# Substitutions in a minibinder against a DinB family protein

The target is a DinB family protein from an Anaerolineales bacterium.

Target sequence: MTPVEMLIDLIDFNADWLKKELAEMSDELLVWRPDPGANNINNTVWHVSRMLDIFQTRFLDGKGQEDELYFADGWAEKLGYDSRGIGMMGMGSLIGYTAEEMQAIPTFAMEPLLAYFDATHEATKAFLRALPADGLEQMRKGFSAEQPVYAWVRHVYLDEVRHLGEILAIQSMWQRQQAE

Starting binder: PQKVKFNEFFGNLYYRDEDGNPKILTDEPEPLGDGIYHVRYIYAKKDPDDPRVYEEVESEEIVEVQ

Here is the predicted structure of the unmutated complex.
């Protein structure tokens, strides 16, 4: 197994696990918040998709916001939310949102949301499969520092893993509340 | 010099200015002594007519790190 094959396997394992868990969740759970300042599962799935899109498009491909799948392929329109200019560096990804901005995030229909999620994951896996033999060590510039391809992929992968943990915790809290 | 605290965002070092605006460092801070640094950064300069439009701007300044 090559390092690229290992990364793709890790990405697929976490993404497949997330989707299997989501398939068992009710509509009520998907929008439930443990408290007023917490994420719900629906906007968390949107967030992880947005972050992978941003990292792939901007950091790995060296392109701009207009080239992100969310905007270039019409996902902002399909999902009904134009997030440009909001949050950290205007990324529109939940990062750096105020409470008011978080409350303005719509509830996304799950079918197009998961289609966007899949599109972002397929784009990064295609990128990884196309890397030359030493491609993981090649430097890419983010907003500021240069880091190897591996480091950018690691950052966004661990963000998704962390958010799967958050999603499962929300589900566990919901289940305990329902049992009372 | 402006007093700042360095933070991290997915491997990017940044600070917030007095107005709360993030400035993402493009290079390691250059120490000048006594907690004073020369920094180079980018920030999002919003279009005055449309807050959804912005450009990334490069600049530099002297800061005191807390």
């Amino acid at each position: 197994m090559t390092p690229v094959e290992m990364l793709i396997d890790l990405i697929d394992f976490n993404a497949d696990w997330l989707k299997k868990e989501l398939a068992e969740m009710s509509d009520e759970l998907l929008v439930w918040r443990p408290d007023p300042g917490a994420n719900n599962i629906n906007n968390t799935v949107w967030h992880v998709s947005r972050m992978l899109d941003i990292f792939q498009t901007r950091f790995l491909d060296g392109k701009g916001q207009e080239d992100e799948l969310y905007f270039a392929d019409g996902w902002a329109e399909k999902l009904g939310y134009d997030s440009r200019g909001i949050g950290m560096m205007g990324m529109g990804s939940l990062i750096g949102y105020t409470a008011e901005e978080m409350q303005a995030i719509p509830t996304f229909a799950m079918e197009p949301l998961l289609a966007y999620f899949d599109a972002t994951h397929e784009a990064t896996k295609a990128f990884l499969r196309a890397l030359p033999a030493d491609g993981l060590e090649q430097m890419r510039k983010g907003f500021s520092a240069e880091q190897p391809v591996y480091a950018w992929v690691r950052h966004v992968y661990l963000d998704e893993v962390r958010h799967l943990g958050e999603i499962l915790a929300i589900q566990s809290m919901w289940q305990r509340q329902q049992a009372e | 010099p402006q007093k700042v605290k360095f933070n991290e965002f997915f491997g990017n070092l940044y600070y917030r200015d007095e107005d709360g605006n993030p400035k993402i460092l493009t290079d390691e801070p250059e120490p000048l002594g006594d907690g004073i640094y020369h920094v180079r950064y980018i920030y999002a300069k919003k279009d005055p007519d449309d807050p959804r439009v912005y450009e990334e701007v490069e600049s530099e300044e002297i800061v005191e790190v807390q």

Every structure and effect on binding described here comes from computation, not experiment.

## Step 1: L13→A, A44→E

Problem: How does the starting binder respond to L13→A in strand 2 and A44→E in strand 5?

Solution: Predicted binding is reduced, and the starting design stays. Binder A44 rests against target M89, while binder L13 only grazes target S144. The variant cannot be placed reliably, but a charged glutamate plausibly suits the nonpolar methionine poorly.

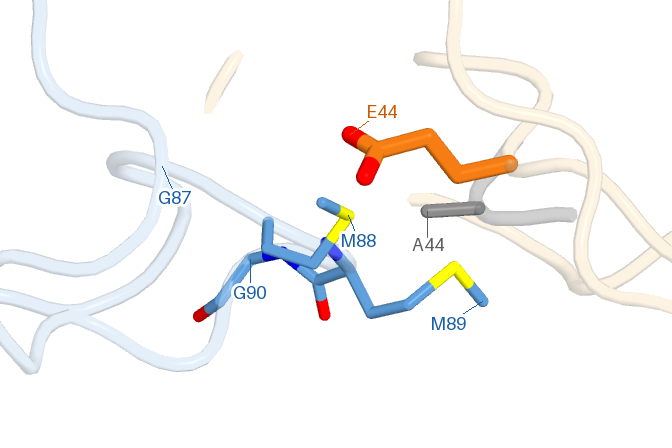
A44→E near target M88, M89 and G90, with the old side chain gray, the new one orange and target residues blue. Throughout, dashed lines are the polar contacts of just the one model drawn; the text counts only contacts that most of the models share.

## Step 2: G11→A, Y14→L, K46→W

Problem: What follows from G11→A in a loop, Y14→L in strand 2 and K46→W in strand 5?

Solution: The modelled interaction gets much weaker, so all are dropped. Originally, binder G11 hydrogen-bonds through its backbone to target Q147, binder Y14 touches target M88, and binder K46 bonds to the backbone of target G85. Without a dependable model of the variant, no single substitution can be blamed.

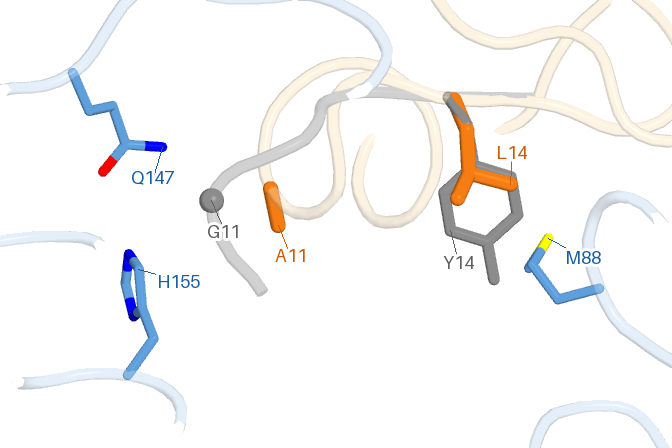
G11→A and Y14→L, laid onto the earlier design's pose, near target M88, Q147 and H155.

## Step 3: F10→T, Y14→D

Problem: What do F10→T in a loop and Y14→D in strand 2 do?

Solution: The pair is predicted to be strongly deleterious and is discarded. Binder F10 lies against target M51, F55, H155 and D159, and binder Y14 against target M88. The new arrangement is uncertain, but small polar side chains probably cannot cover these surfaces as aromatic rings do.

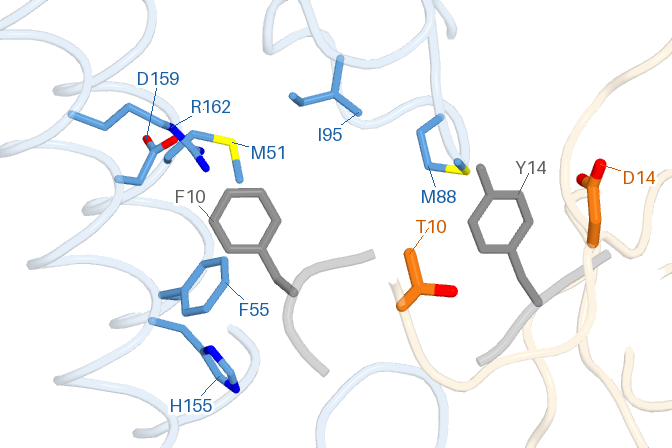
F10→T and Y14→D, laid onto the earlier design's pose, near target M51, F55, M88, H155 and D159.

## Step 4: K3→F, F10→G, N12→F

Problem: How do the loop substitutions K3→F and F10→G fare with N12→F in strand 2?

Solution: They are predicted to impair binding and are not kept. Glycine removes the binder's F10 ring, and phenylalanine cannot reproduce the side-chain hydrogen bonding of binder N12 to target S144. Binder K3 has no stable contact to lose. No trustworthy pose shows where the new rings go.

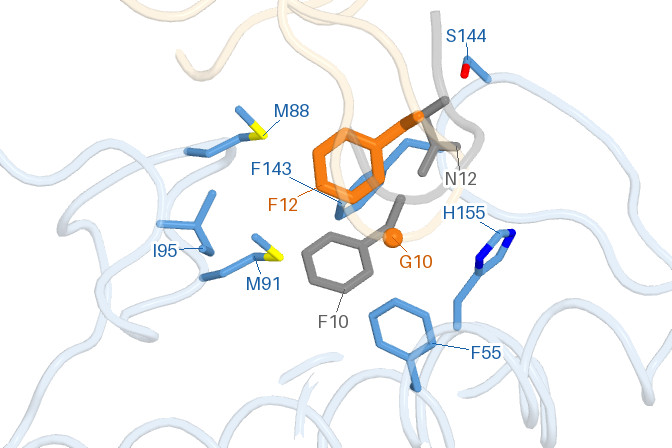
F10→G and N12→F near target F55, F143, S144 and H155.

## Step 5: L13→S, A44→L

Problem: What is the effect of L13→S in strand 2 with A44→L in strand 5?

Solution: Predicted binding is essentially unchanged, and the starting design stays. Leucine preserves the nonpolar contact with target M89, while serine gives up a marginal touch on target S144. Binder Y54 trades its contacts with the target's G90 and M89 backbone for contact with G85 and a hydrogen bond to Q65.

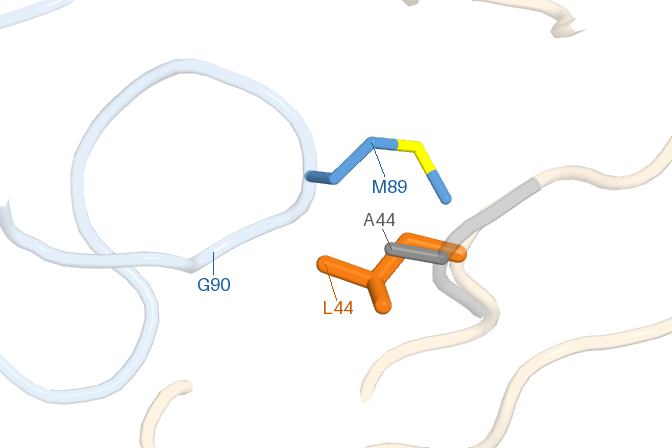
A44→L beside target M89 and G90.

## Step 6: P1→S, N12→F, I42→R

Problem: What happens with P1→S at the N-terminus, N12→F in strand 2 and I42→R in strand 5?

Solution: The modelled interaction gets weaker, and the set is dropped. Binder I42 sits against target M89 and F143, a hydrophobic patch likely to disfavor arginine. The binder also loses the asparagine that bonds to target S144, whereas its P1 has no lasting contact. The variant's placement is unresolved, so these explanations are tentative.

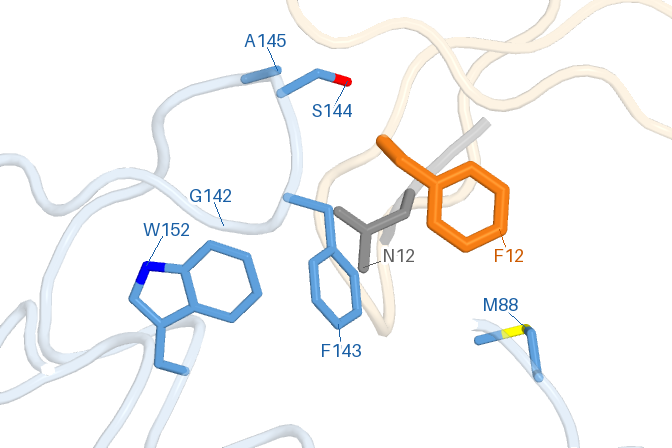
N12→F near target F143, S144, A145 and W152.

## Step 7: N12→F, T26→I, R52→K

Problem: How does N12→F in strand 2 fare alongside the loop substitutions T26→I and R52→K?

Solution: The combination is predicted to be about neutral and is not adopted. Binder F12 exchanges hydrogen bonds to target S144 for contact with target F59, G142, F143, A145 and W152. Binder I26 leans on target S144, and binder K52 retains the salt bridge to target D82, though near the like charge of target R84. Binder F9 and I42 lose target F143, so gains and losses may cancel.

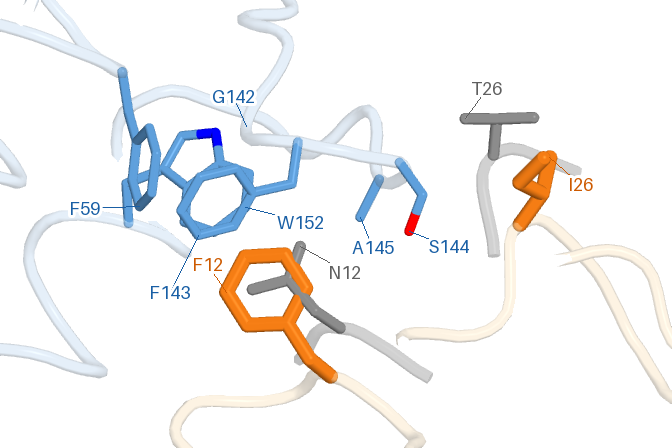
N12→F and T26→I near target F59, F143, S144 and W152.

## Step 8: P22→A, A44→I

Problem: What comes of P22→A in strand 3 and A44→I in strand 5?

Solution: Predicted binding is improved, making this the best design so far. Binder positions 22 and 44 still meet target M88 and M89, respectively. Isoleucine may fit the methionine more fully than alanine, although leucine brings no net gain in step 5 and neither substitution is tested alone. Among other shifts, binder F10 gains target F59 and M91 while leaving D159, and binder N12 gains a hydrogen bond to the backbone of target A145.

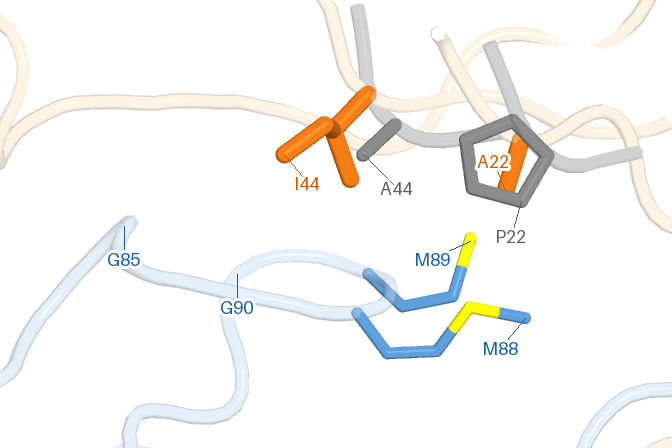
A44→I and P22→A near target G85, M88, M89 and G90.

## Step 9: G11→Q, L25→H, I44→S

Problem: With binder A22 and I44 carried forward, what do G11→Q in a loop, L25→H in strand 3 and I44→S in strand 5 do?

Solution: They are predicted to impair binding severely and are rejected. Beforehand, binder G11 skims target A145 and Q147, and the backbone of binder L25 bonds to target S144. Serine probably sacrifices isoleucine's hydrophobic contact with target M89, but the variant has no reliable pose to confirm this.

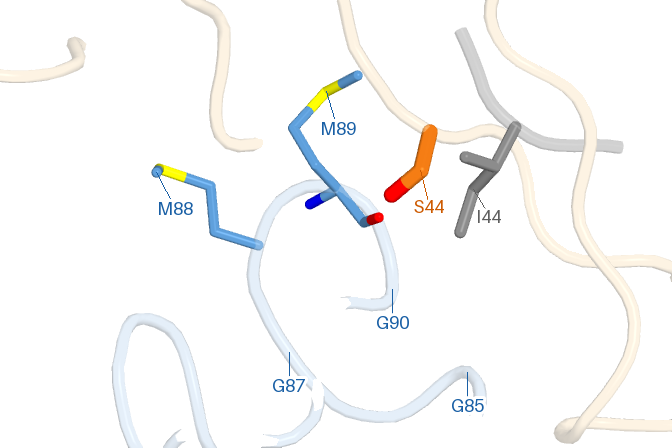
I44→S near target G85, M88, M89 and G90.

## Step 10: L25→V, R52→E, Y54→I

Problem: What results from L25→V in strand 3, R52→E in a loop and Y54→I in strand 6?

Solution: Predicted binding is greatly reduced, and none is retained. Glutamate would face a like charge where binder R52 pairs with target D82. Isoleucine lacks the hydroxyl of binder Y54, which hydrogen-bonds to the target's Q65 and G90 backbone. Valine could keep the backbone bond to target S144. With the new geometry uncertain, these remain inferences.

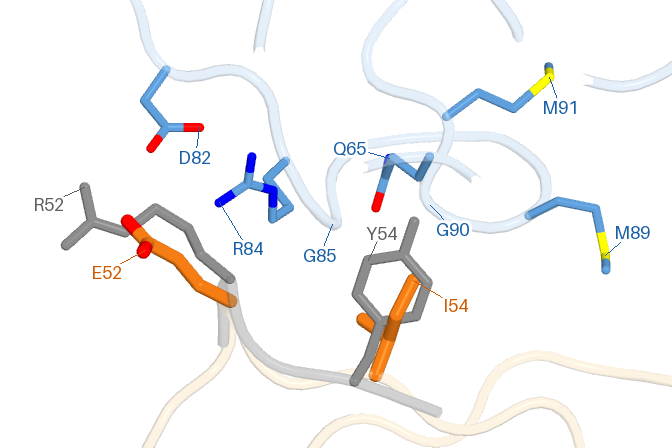
Y54→I and R52→E near target Q65, D82, R84 and G90.

## Step 11: N12→V, E55→I

Problem: How does the binder respond to N12→V in strand 2 and E55→I in strand 6?

Solution: The modelled interaction gets much weaker, so the best design so far stands. Valine cannot make the side-chain hydrogen bonds of binder N12 to target S144 and A145. Binder E55 has no persistent target contact, and the variant cannot be positioned with confidence, leaving the cause open.

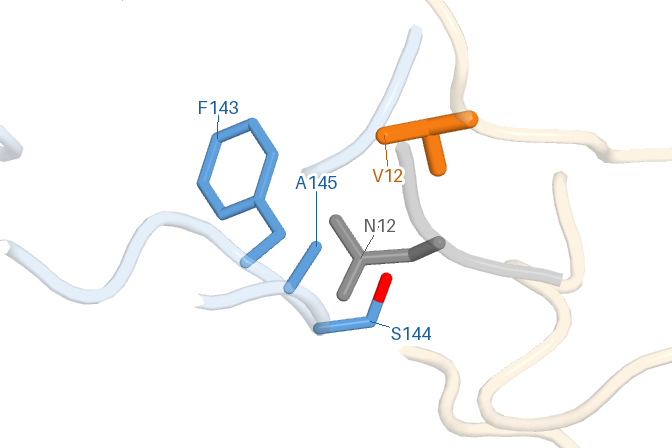
N12→V beside target F143, S144 and A145.

## Step 12: K3→F, N12→F, R52→K

Problem: What happens when the loop substitutions K3→F and R52→K join N12→F in strand 2?

Solution: The set is predicted to be deleterious and is dropped. Binder F12 merely brushes target S144, losing asparagine's hydrogen bonds. Binder K52 bonds to the backbone of target D82 in place of the salt bridge, and binder position 3 stays unengaged. Binder F9 also leaves target M88, M91 and I95, which may add to the cost.

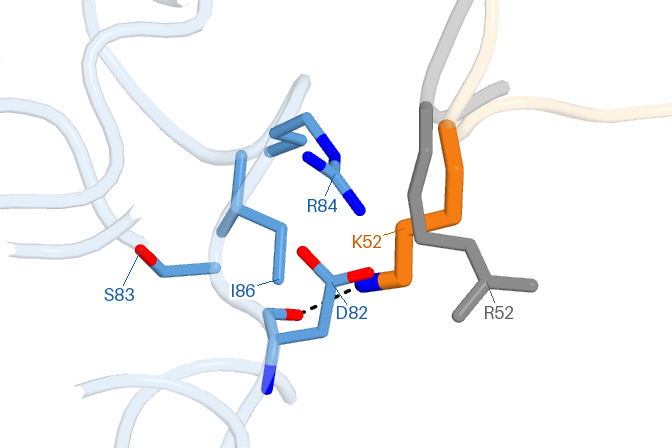
R52→K near target D82, S83, R84 and I86.

## Step 13: N12→V, L13→P, I62→V

Problem: What do N12→V and L13→P in strand 2 do together with I62→V in strand 6?

Solution: The modelled interaction gets much stronger, and this becomes the best design so far. Binder V12 replaces hydrogen bonding with nonpolar contact against target F143, A145 and W152. Binder P13 lightly touches target S144 and A145, while binder position 62 still lacks a stable contact. Among nearby rearrangements, binder F9 reaches target M51, and the backbone of binder F10 bonds to target H155.

The same valine accompanies a large predicted loss in step 11, so context matters. Proline may shape the backbone to seat it, but no variant isolates that effect.

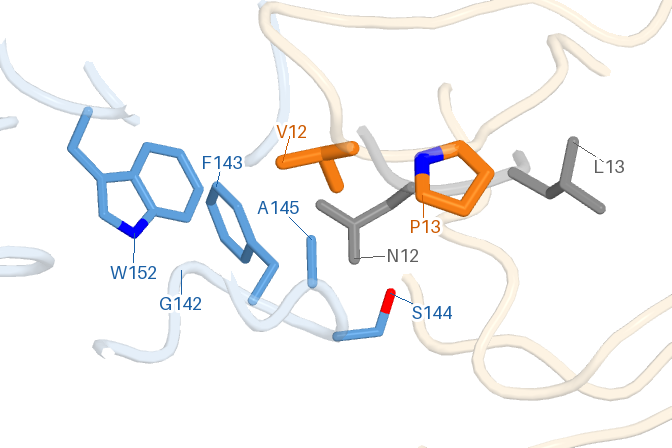
N12→V and L13→P near target F143, S144, A145 and W152.

## Step 14: V12→F, P13→F

Problem: With binder V12, P13 and V62 carried forward, how do V12→F and P13→F in strand 2 fare?

Solution: Predicted binding is sharply reduced, and both are discarded. Binder F12 keeps target F143 and reaches M88 but loses A145 and W152, while binder F13 finds no steady partner. Binder F10 loses its backbone bond to target Q147. Added bulk, loss of proline's rigidity, or both may disturb the neighboring loop.

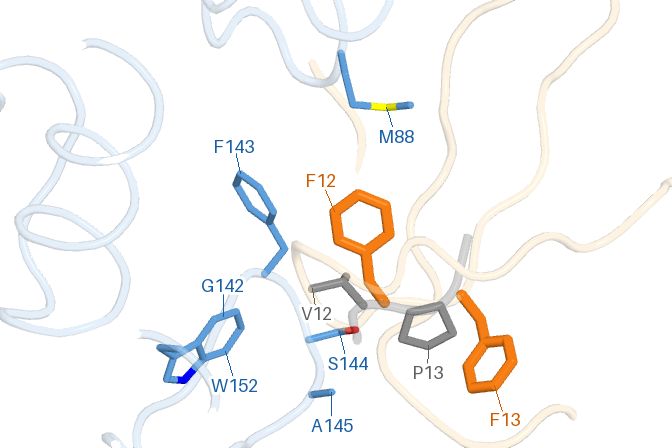
V12→F and P13→F near target M88, F143, A145 and W152.

## Step 15: P1→S, V12→F, R52→N

Problem: What is the effect of P1→S at the N-terminus, V12→F in strand 2 and R52→N in a loop?

Solution: They are predicted to be strongly deleterious and are not kept. Binder F12 contacts target F59, G142, F143 and W152, but binder F9 loses target M51 and I95, and binder F10 its bond to target Q147. Neutral binder N52 bonds to the backbone of target R84 and forfeits the salt bridge to target D82. Either site could be responsible, while binder position 1 remains unengaged.

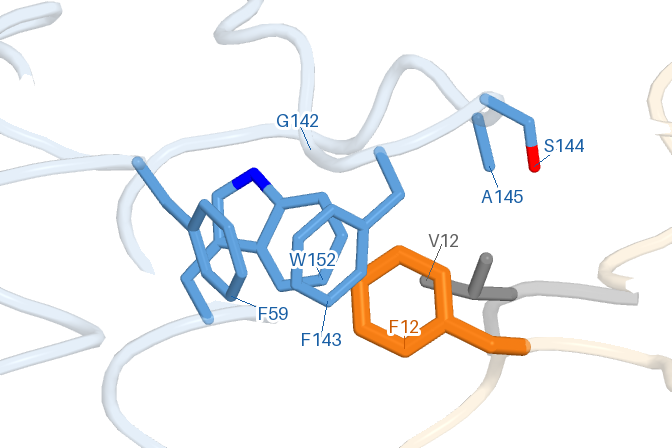
V12→F near target F59, G142, F143 and W152.

## Step 16: F9→I, F10→Q

Problem: What follows from F9→I in strand 1 and F10→Q in the adjoining loop?

Solution: The pair is predicted to impair binding greatly and is rejected. Binder I9 keeps target M88 and I95 but loses M51 and M91. Binder Q10 touches target F55 and hydrogen-bonds to D159, yet loses target M51, H155 and Q147. The new polar bond apparently cannot make up for the lost aromatic packing.

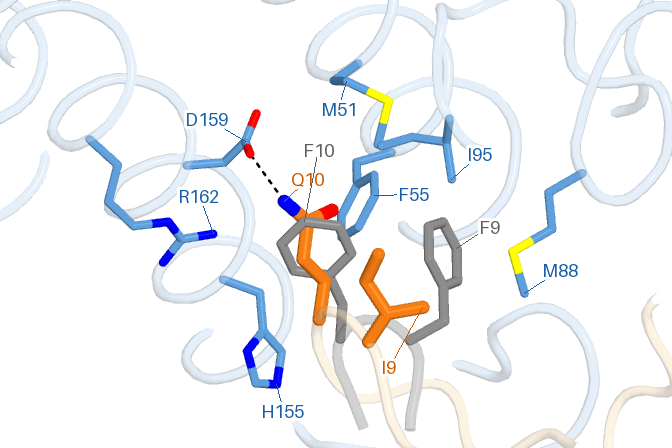
F10→Q and F9→I near target M51, F55, M88, I95 and D159.

## The resulting design

The best design overall comes from step 13 and carries N12→V, L13→P, P22→A, A44→I and I62→V. Its predicted binding is greatly improved over the start, with a confidently modelled interface.

Final binder: PQKVKFNEFFGVPYYRDEDGNAKILTDEPEPLGDGIYHVRYIYIKKDPDDPRVYEEVESEEVVEVQ

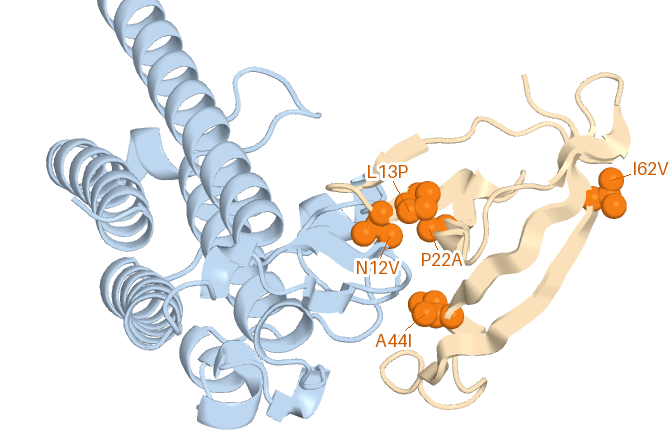
The whole final complex, with the target pale blue, the binder pale orange and side chains that differ from the start as orange spheres.

## What this target wants from a binder

The predictions favor aromatic rings at binder positions 9 and 10, against target M51, F55, M88, M91, I95 and H155. They favor valine at binder position 12, facing target F143 and W152, when accompanied by binder P13 and V62. Hydrophobic surface at binder positions 14 and 22 covers target M88, and isoleucines at 24, 42 and 44 cover target M89.

Around this core, the favored polar contacts join binder R52 to target D82, binder Y54 to target Q65 and G90, binder K46 to target G85, and the binder's L25 backbone to target S144.

The predictions disfavor combinations that put small or polar residues at binder position 10, charged or polar ones at 42 or 44, or remove the positive charge at 52. No variant with phenylalanine at 12 improves predicted binding. Because every step changes several residues, each single-position preference is an inference.